# Side-chain changes in a minibinder against BetI

A phenylalanine sits among leucines and charged residues on one helix of the transcriptional regulator BetI, from Pseudomonadota, offering an aromatic foothold to a 93-residue helical minibinder. All structures and effects on binding here are computed rather than measured, and reflect how a structure prediction model rates the interface.

Target sequence: MNIAAAVERDDDVEDSDRKVVLGTRRGLLKRDFLLGVVYDLIAEHGIDSLTMRQVSERSNVSTGTINYHFKNKENLIITALVEAYHLPKDWSSLKGSPLAQLRRIASFYILRGDKDRWWQFWVNCLAFSTRNEDMHDTQRQRFDRQHRFWSQLIADGIQRGELRKGLNAEEAARELLVMVHGLVSLQLIKRDAETRAFARQRISEAVDALAGT

Starting binder: SELEKILKELEKFEKENGGKEEFAKKAKELLEKKGPKLEKIYLNLDKKPDKELDEIIKIRKKMREIFLDNIDYIIENGDKDIFFITFKFFILR

The predicted pose of the binder on its target:
Amino acid sequence: MNIAAAVERDDDVEDSDRKVVLGTRRGLLKRDFLLGVVYDLIAEHGIDSLTMRQVSERSNVSTGTINYHFKNKENLIITALVEAYHLPKDWSSLKGSPLAQLRRIASFYILRGDKDRWWQFWVNCLAFSTRNEDMHDTQRQRFDRQHRFWSQLIADGIQRGELRKGLNAEEAARELLVMVHGLVSLQLIKRDAETRAFARQRISEAVDALAGT
Amino acid sequence: SELEKILKELEKFEKENGGKEEFAKKAKELLEKKGPKLEKIYLNLDKKPDKELDEIIKIRKKMREIFLDNIDYIIENGDKDIFFITFKFFILR
């Protein structure tokens, strides 16, 4: 989840280090820190209790400054969802074929850690999307970008002979993404080592099944 | 600086354990221990000199490169906590 979102976003991100003006450096660092605070607050307490004052208190940044950067609570949450876990375009610098990249990303998606709050944050945003149209559109757009990226990896793998020629890349990508979200949901419900091992095994088998010979 | 000290220790771990599960474990322990200090770096950004801001940006990029170079072994460790600890500092960039 974090990796796929970051990889897709990294392709579109400008290199801010080349043109950073003195004041904008502080602004960019402060913005990134504020988004991390929002991530933590939403993961800990959910969206409905989130206030600009809580963000201000946790970050030690004035509400005026927060409003300048984000305007309102909804935009802050949407921005945090879009920008959580940037991985740079240099994921492409990681060695490996399209199949190896797909296996890596799928495995990373279902990983859990005791302090990993990403899926708790994401579930809260998903619940909010059921009653907020801008968040719904944001979630749909993120899924569509993710689906296109996984589809392209699979298509490239088919072209290179790593994956079965009879695959429909878009359908296979969708099926893997559905499985990932299901396995994560199960892990949110059952937080034991057996469930984690099950999830890792199943996603690995699903990716391997695309290869076939 | 505190960031520079952390970077040098991560570089040492990478030289000794890069490409191995042991890097992931050692890096996680370091970042868990130093996490509170890392968050404090961002509390007074308005008061920091511009040279220090440039250093923060540079060190974050280097730390991120170290983690990406070892990503397969971090995944094999089966533990995402490194990314949670680094969420605000390394991955969002």

That phenylalanine is target Phe33. Binder helix 2 covers it and nearby Leu29, helix 3 pairs charges with target Arg25, Arg26, Asp32, Asp90 and Arg104, and helix 4 lies against target Gly36, Tyr39 and Asp40. Each round is compared with the parent sequence, meaning the best design up to that point.

## Round 1: D81E

D81E is predicted to be deleterious. Binder Asp81, on helix 4, has no consistent partner on the target, yet with glutamate the model cannot place the binder reliably. The charge is the same and the side chain only one methylene longer, so the contacts offer no explanation. The change is dropped.

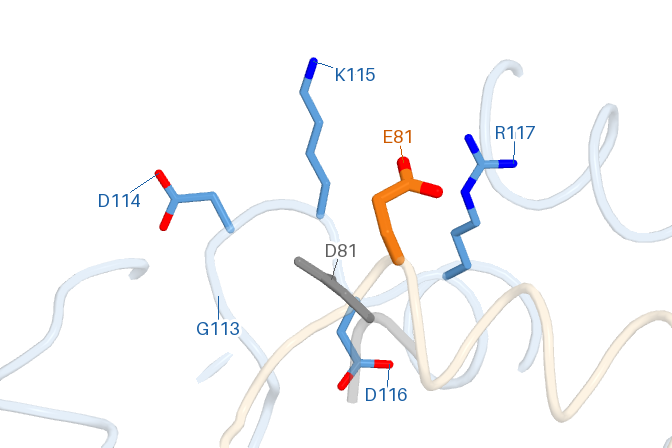
D81E near target Asp114, Lys115, Asp116 and Arg117, with the old side chain gray, the new one orange and target residues blue. Dashes in these pictures mark polar contacts in a single prediction; the text goes by what most predictions agree on, which may be fewer bonds.

## Round 2: F84I

F84I scores far below the parent sequence and is set aside. Binder Phe84, on helix 4, rests against target Tyr39, whereas the isoleucine variant has no well-defined docking. Isoleucine is still hydrophobic, but its shorter, branched shape probably cannot replace a flat ring beside a tyrosine.

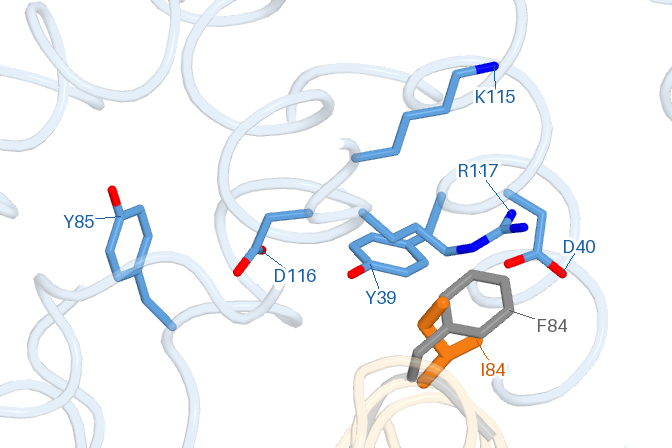
F84I with target Tyr39, Asp40, Tyr85 and Arg117.

## Round 3: K61R+F84I

The calculation strongly disfavors K61R+F84I, and the starting design stays. Binder Lys61, on helix 3, makes no lasting target contact, and the binder's placement is again uncertain. Removing the ring that meets target Tyr39 is enough to account for this, so we learn little about the arginine beyond its failure to compensate.

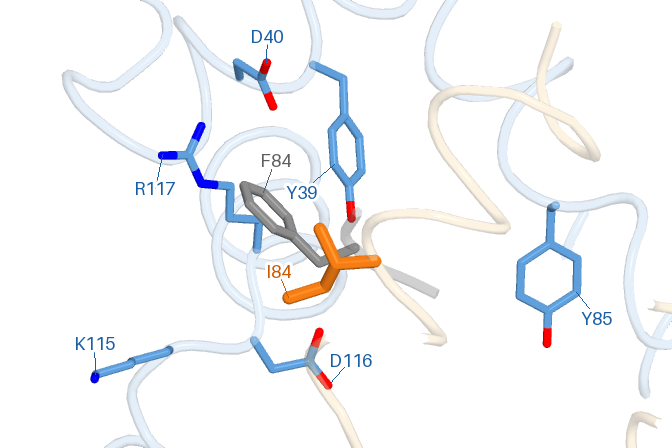
F84I in the double variant, beside target Tyr39, Asp40 and Arg117.

## Round 4: L43K+D81E

With L43K+D81E the modelled interaction gets stronger, and both changes enter the parent sequence. Binder Leu43, on helix 2, lies against target Phe33, Ser59 and Asn60. Lysine gives up Ser59, keeps the other two and adds a backbone hydrogen bond to Asn60. Its hydrocarbon stem and charged tip plausibly suit this border between aromatic and polar surface.

Binder position 81 still has no regular partner. Since D81E alone is disfavored, the lysine probably supplies the gain.

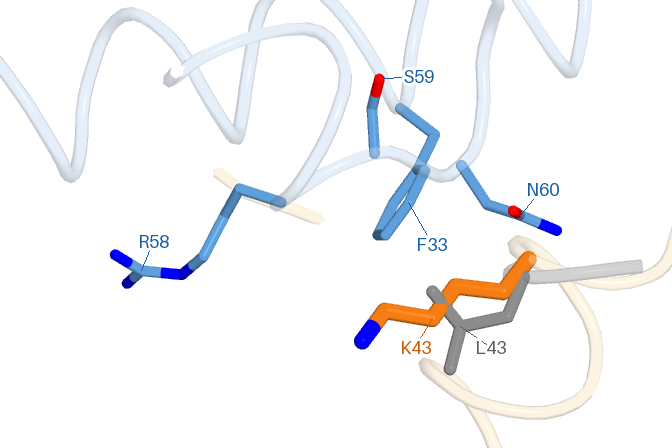
L43K against target Phe33, Arg58, Ser59 and Asn60.

## Round 5: D54W+R60N+R64K

D54W+R60N+R64K is expected to hurt considerably and is not kept. In the parent sequence these helix 3 residues form salt bridges with target Arg25, Asp32 and Asp90, respectively. Binder Lys64 preserves its bridge, but Asn60 loses contact and Trp54 instead leans on target Arg18, Val21 and Leu22.

The binder shifts, pulling its Tyr42 and Lys43 off target Phe33. The new tryptophan packing apparently does not repay the lost charge pairs and helix 2 contacts, though no single change can be blamed.

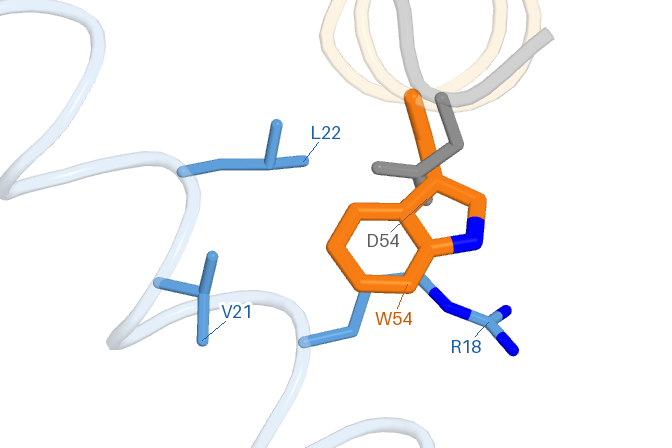
D54W beside target Arg18, Val21 and Leu22, with the old binder laid onto the new pose.

## Round 6: D46A+L68I+E76R

D46A+L68I+E76R is predicted to be highly deleterious, so the parent sequence stands. Binder Asp46 normally pairs with target Lys30, binder Leu68 touches target Leu94, and binder Glu76 makes a backbone hydrogen bond to target Arg200. The variant gives no trustworthy complex to inspect. A deleted salt bridge, a β-branched residue within a helix and a charge reversal near an arginine could each contribute.

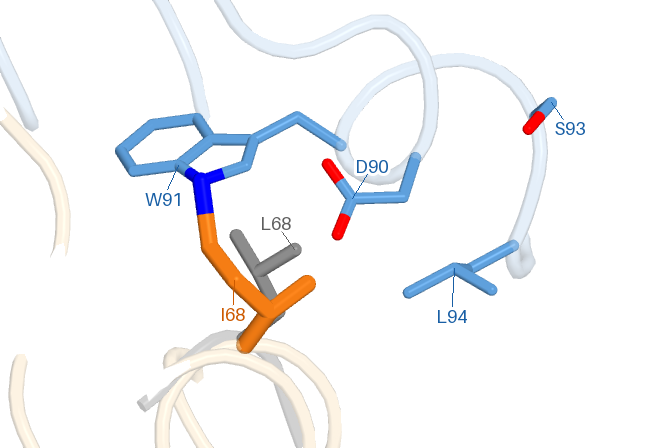
L68I with target Asp90, Trp91, Ser93 and Leu94.

## Round 7: Y42F+K43M+L92Y

The modelled interaction gets much weaker with Y42F+K43M+L92Y, and none is retained. Binder Phe42 holds target Phe33 but loses Leu29. Binder Met43 touches target Ser59 and Asn60, without lysine's Phe33 contact or backbone hydrogen bond.

In the binder's terminal loop, Tyr92 replaces an unengaged leucine, reaching target Ala84, His86 and Leu87 and hydrogen bonding to the Glu83 backbone. The binder moves, and its Asp54 parts from target Arg25. The added contacts seem to come at the expense of more useful ones.

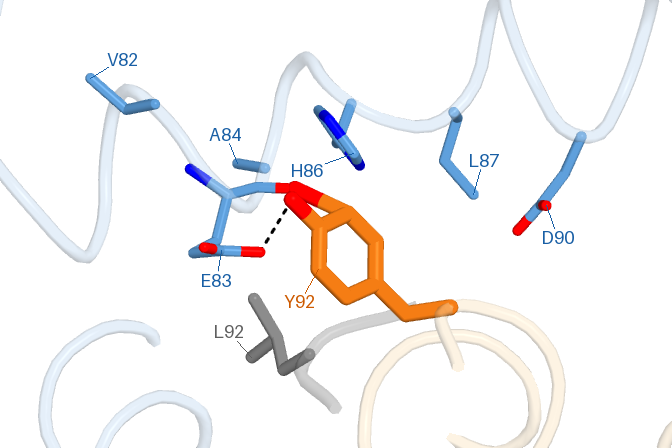
L92Y among target Glu83, Ala84, His86 and Leu87, with the old binder superposed on the new pose.

## Round 8: K80F

K80F is predicted to be neutral, and lysine stays. Binder Lys80, on helix 4, lies against target Asp116 at this stage. Phenylalanine finds no stable partner, and the binder repositions. That particular lysine contact therefore appears to contribute little.

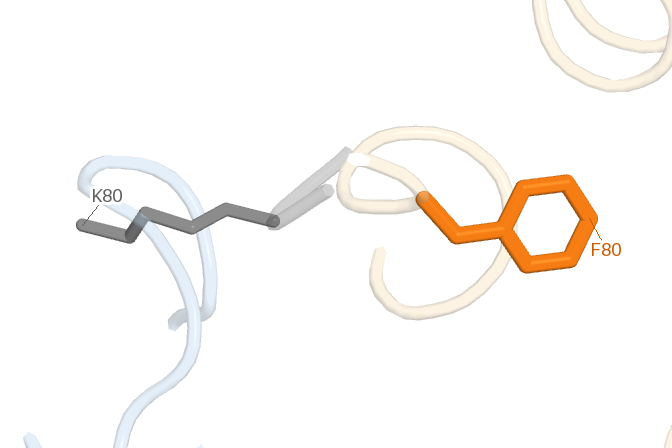
K80F with the old binder laid onto the new pose and no target residue near enough to draw.

## Round 9: D72F+F87L+I91Q

D72F+F87L+I91Q scores far below the parent sequence and is discarded. Binder Asp72 bridges to target Arg104, binder Phe87 nestles against target Tyr39, Ala84 and Trp118, and binder Ile91 only grazes target Asp90. After the changes the model settles on no convincing arrangement. Loss of the charge pair or the aromatic packing is a likely cause, but the effects cannot be separated.

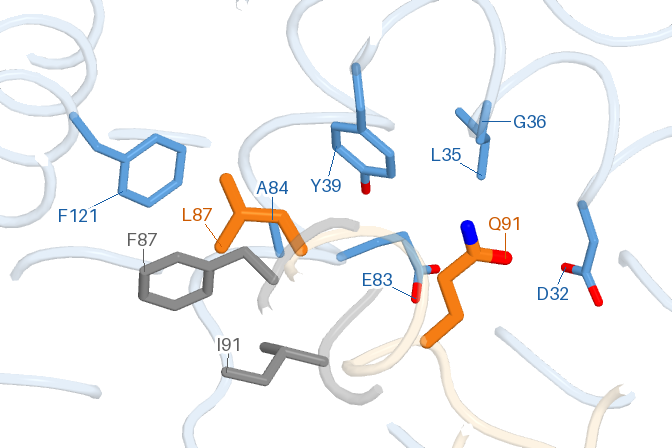
F87L and I91Q with target Asp32, Leu35, Tyr39, Ala84 and Phe121.

## Round 10: D46V

D46V is disfavored by the calculation, so aspartate remains. Both side chains, on binder helix 2, touch target Lys30, but only aspartate forms a salt bridge with it. The binder also shifts, bringing its Ile71 onto target Trp91. Because packing on the lysine survives, the negative charge is probably what matters here.

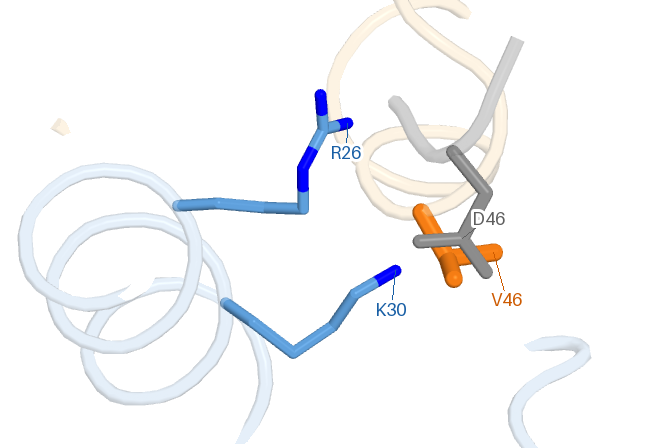
D46V next to target Arg26 and Lys30.

## Round 11: D50Q+R60Q+F90G

D50Q+R60Q+F90G is predicted to be beneficial, and all three are carried forward. Binder Asp50 gives up salt bridges to target Arg25 and Arg26, with glutamine merely brushing Leu22 and Arg25. Binder Arg60 gives up its bridge to target Asp32, leaving a glutamine that skims Leu29 and Asp32. In the binder's loop, Gly90 lightly touches target Asp32, where phenylalanine had no persistent contact.

These contacts do not explain the gain. Glycine may let the loop settle more comfortably, but that is conjecture.

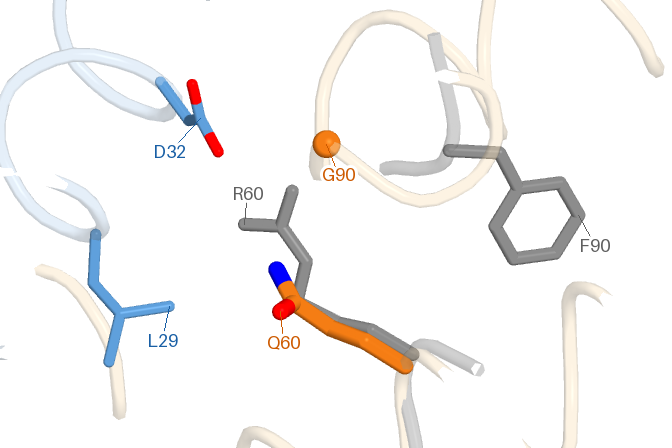
R60Q and F90G near target Leu29 and Asp32.

## Round 12: K43E+F83K+K88N

K43E+F83K+K88N makes the modelled interaction far weaker and is rejected. Binder Glu43 loses lysine's hold on target Phe33 and Asn60. Binder Phe83 sits among target Trp91, Phe108 and Leu111, while its replacement lysine lies against target Lys115. Binder Asn88 keeps neither the packing on target Gly36 nor the bridge to Asp40.

The whole binder is displaced. A charged group is a poor match for that hydrophobic patch, although all three losses may share the responsibility.

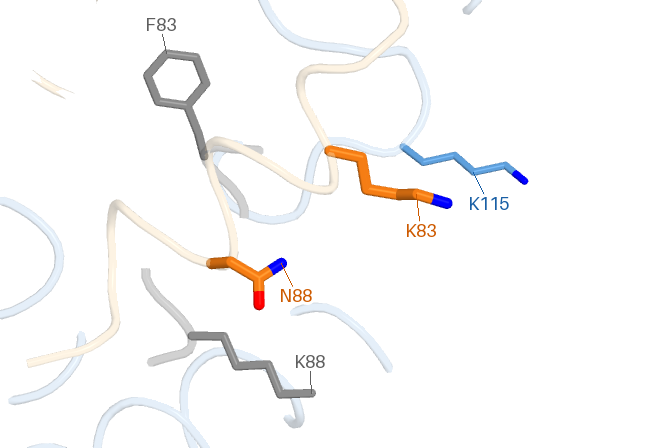
F83K and K88N with target Lys115, the old binder overlaid on the new pose.

## Round 13: I71V

I71V is expected to help and joins the parent sequence. Binder Ile71, on helix 3, touches target Leu94, while valine touches both Leu94 and Trp91. Elsewhere, binder Arg64 packs against target Asp90 and binder Arg93 gains main-chain hydrogen bonds with target Lys89 and Asp90, although binder Ile75 leaves target Arg104. Trimming one carbon seems to let this region seat more closely.

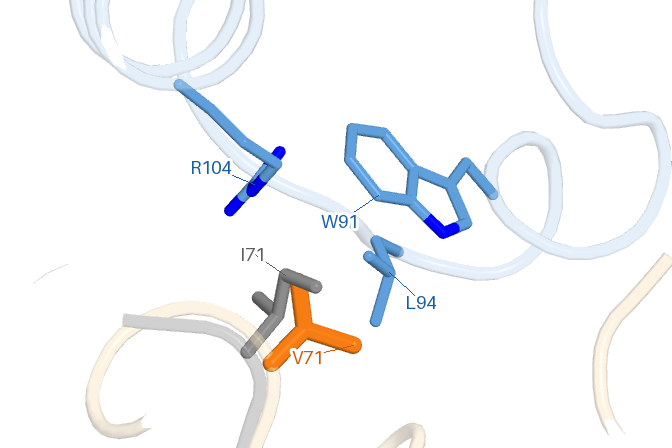
I71V with target Trp91, Leu94 and Arg104.

## Round 14: I75S+F84I

I75S+F84I is heavily disfavored by the calculation and is not adopted. Binder Phe84 now contacts target Gly36, Tyr39, Asp40, Arg117 and Trp118, of which isoleucine keeps only Tyr39. As the binder shifts, its residue 75 moves from target Ser107 and Phe108 to Trp91 and Arg104, and its backbone hydrogen bond switches from Arg200 to Arg112. The result agrees with F84I alone, leaving serine's own effect unknown.

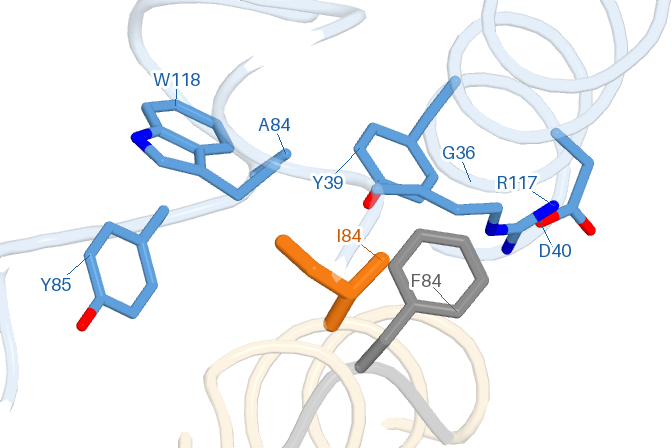
F84I surrounded by target Gly36, Tyr39, Asp40, Arg117 and Trp118.

## Round 15: Q50Y+K88R

Q50Y+K88R scores below the parent sequence, which is retained. Binder Tyr50 rests more fully on target Leu22 than glutamine does. Binder Arg88 keeps the bridge to target Asp40, but loses lysine's packing and main-chain hydrogen bond with Phe33 and approaches the positive Arg58. Binder Phe83 also comes off target Trp91 and Trp118. Repulsion and a disturbed helix 4 are plausible causes, though neither change is tested alone.

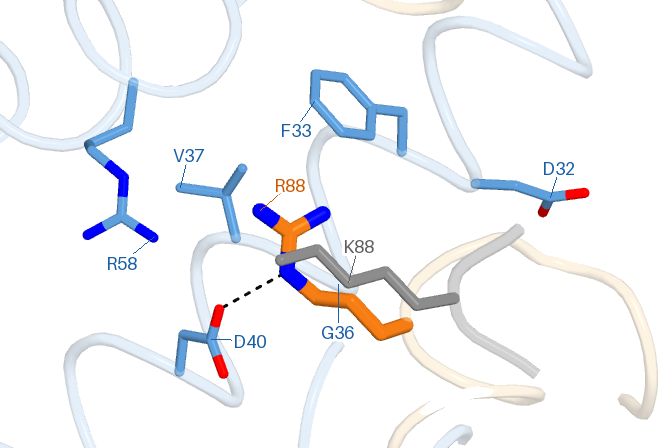
K88R with target Phe33, Gly36, Val37, Asp40 and Arg58.

## The resulting design

The best design overall comes from round 13 and carries L43K+D50Q+R60Q+I71V+D81E+F90G. It scores far above the start, with a confidently predicted interface.

Final binder: SELEKILKELEKFEKENGGKEEFAKKAKELLEKKGPKLEKIYKNLDKKPQKELDEIIKIQKKMREIFLDNVDYIIENGDKEIFFITFKFGILR

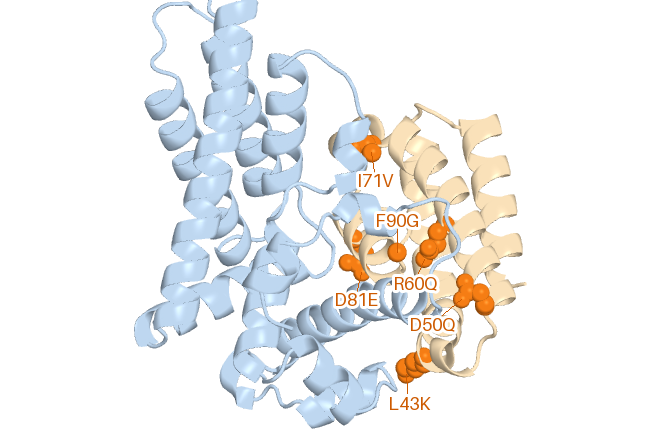
The final complex, with the target pale blue, the binder pale orange and side chains that differ from the start as orange spheres.

## What BetI wants from a binder

The predictions favor an aromatic face on binder helix 4, with Phe83, Phe84 and Phe87 meeting the surface formed by target Tyr39, Trp91, Phe108 and Trp118. The evidence is most direct for Phe84. They also favor a compact valine at binder position 71, against target Trp91 and Leu94, and binder Tyr42 and Lys43 over target Phe33.

Around this packing, the preferred model pairs binder Asp46, Asp54, Arg64, Asp72 and Lys88 with target Lys30, Arg25, Asp90, Arg104 and Asp40, respectively. Only the first pair is tested in isolation. Some salt bridges appear dispensable, since binder positions 50 and 60 accept glutamine alongside Gly90.

The calculations argue against isoleucine at binder position 84 and valine at 46. Less directly, they discourage a charge at 83, arginine at 88, and bulky additions that win peripheral contacts while helix 2 loses its grip on target Leu29 and Phe33.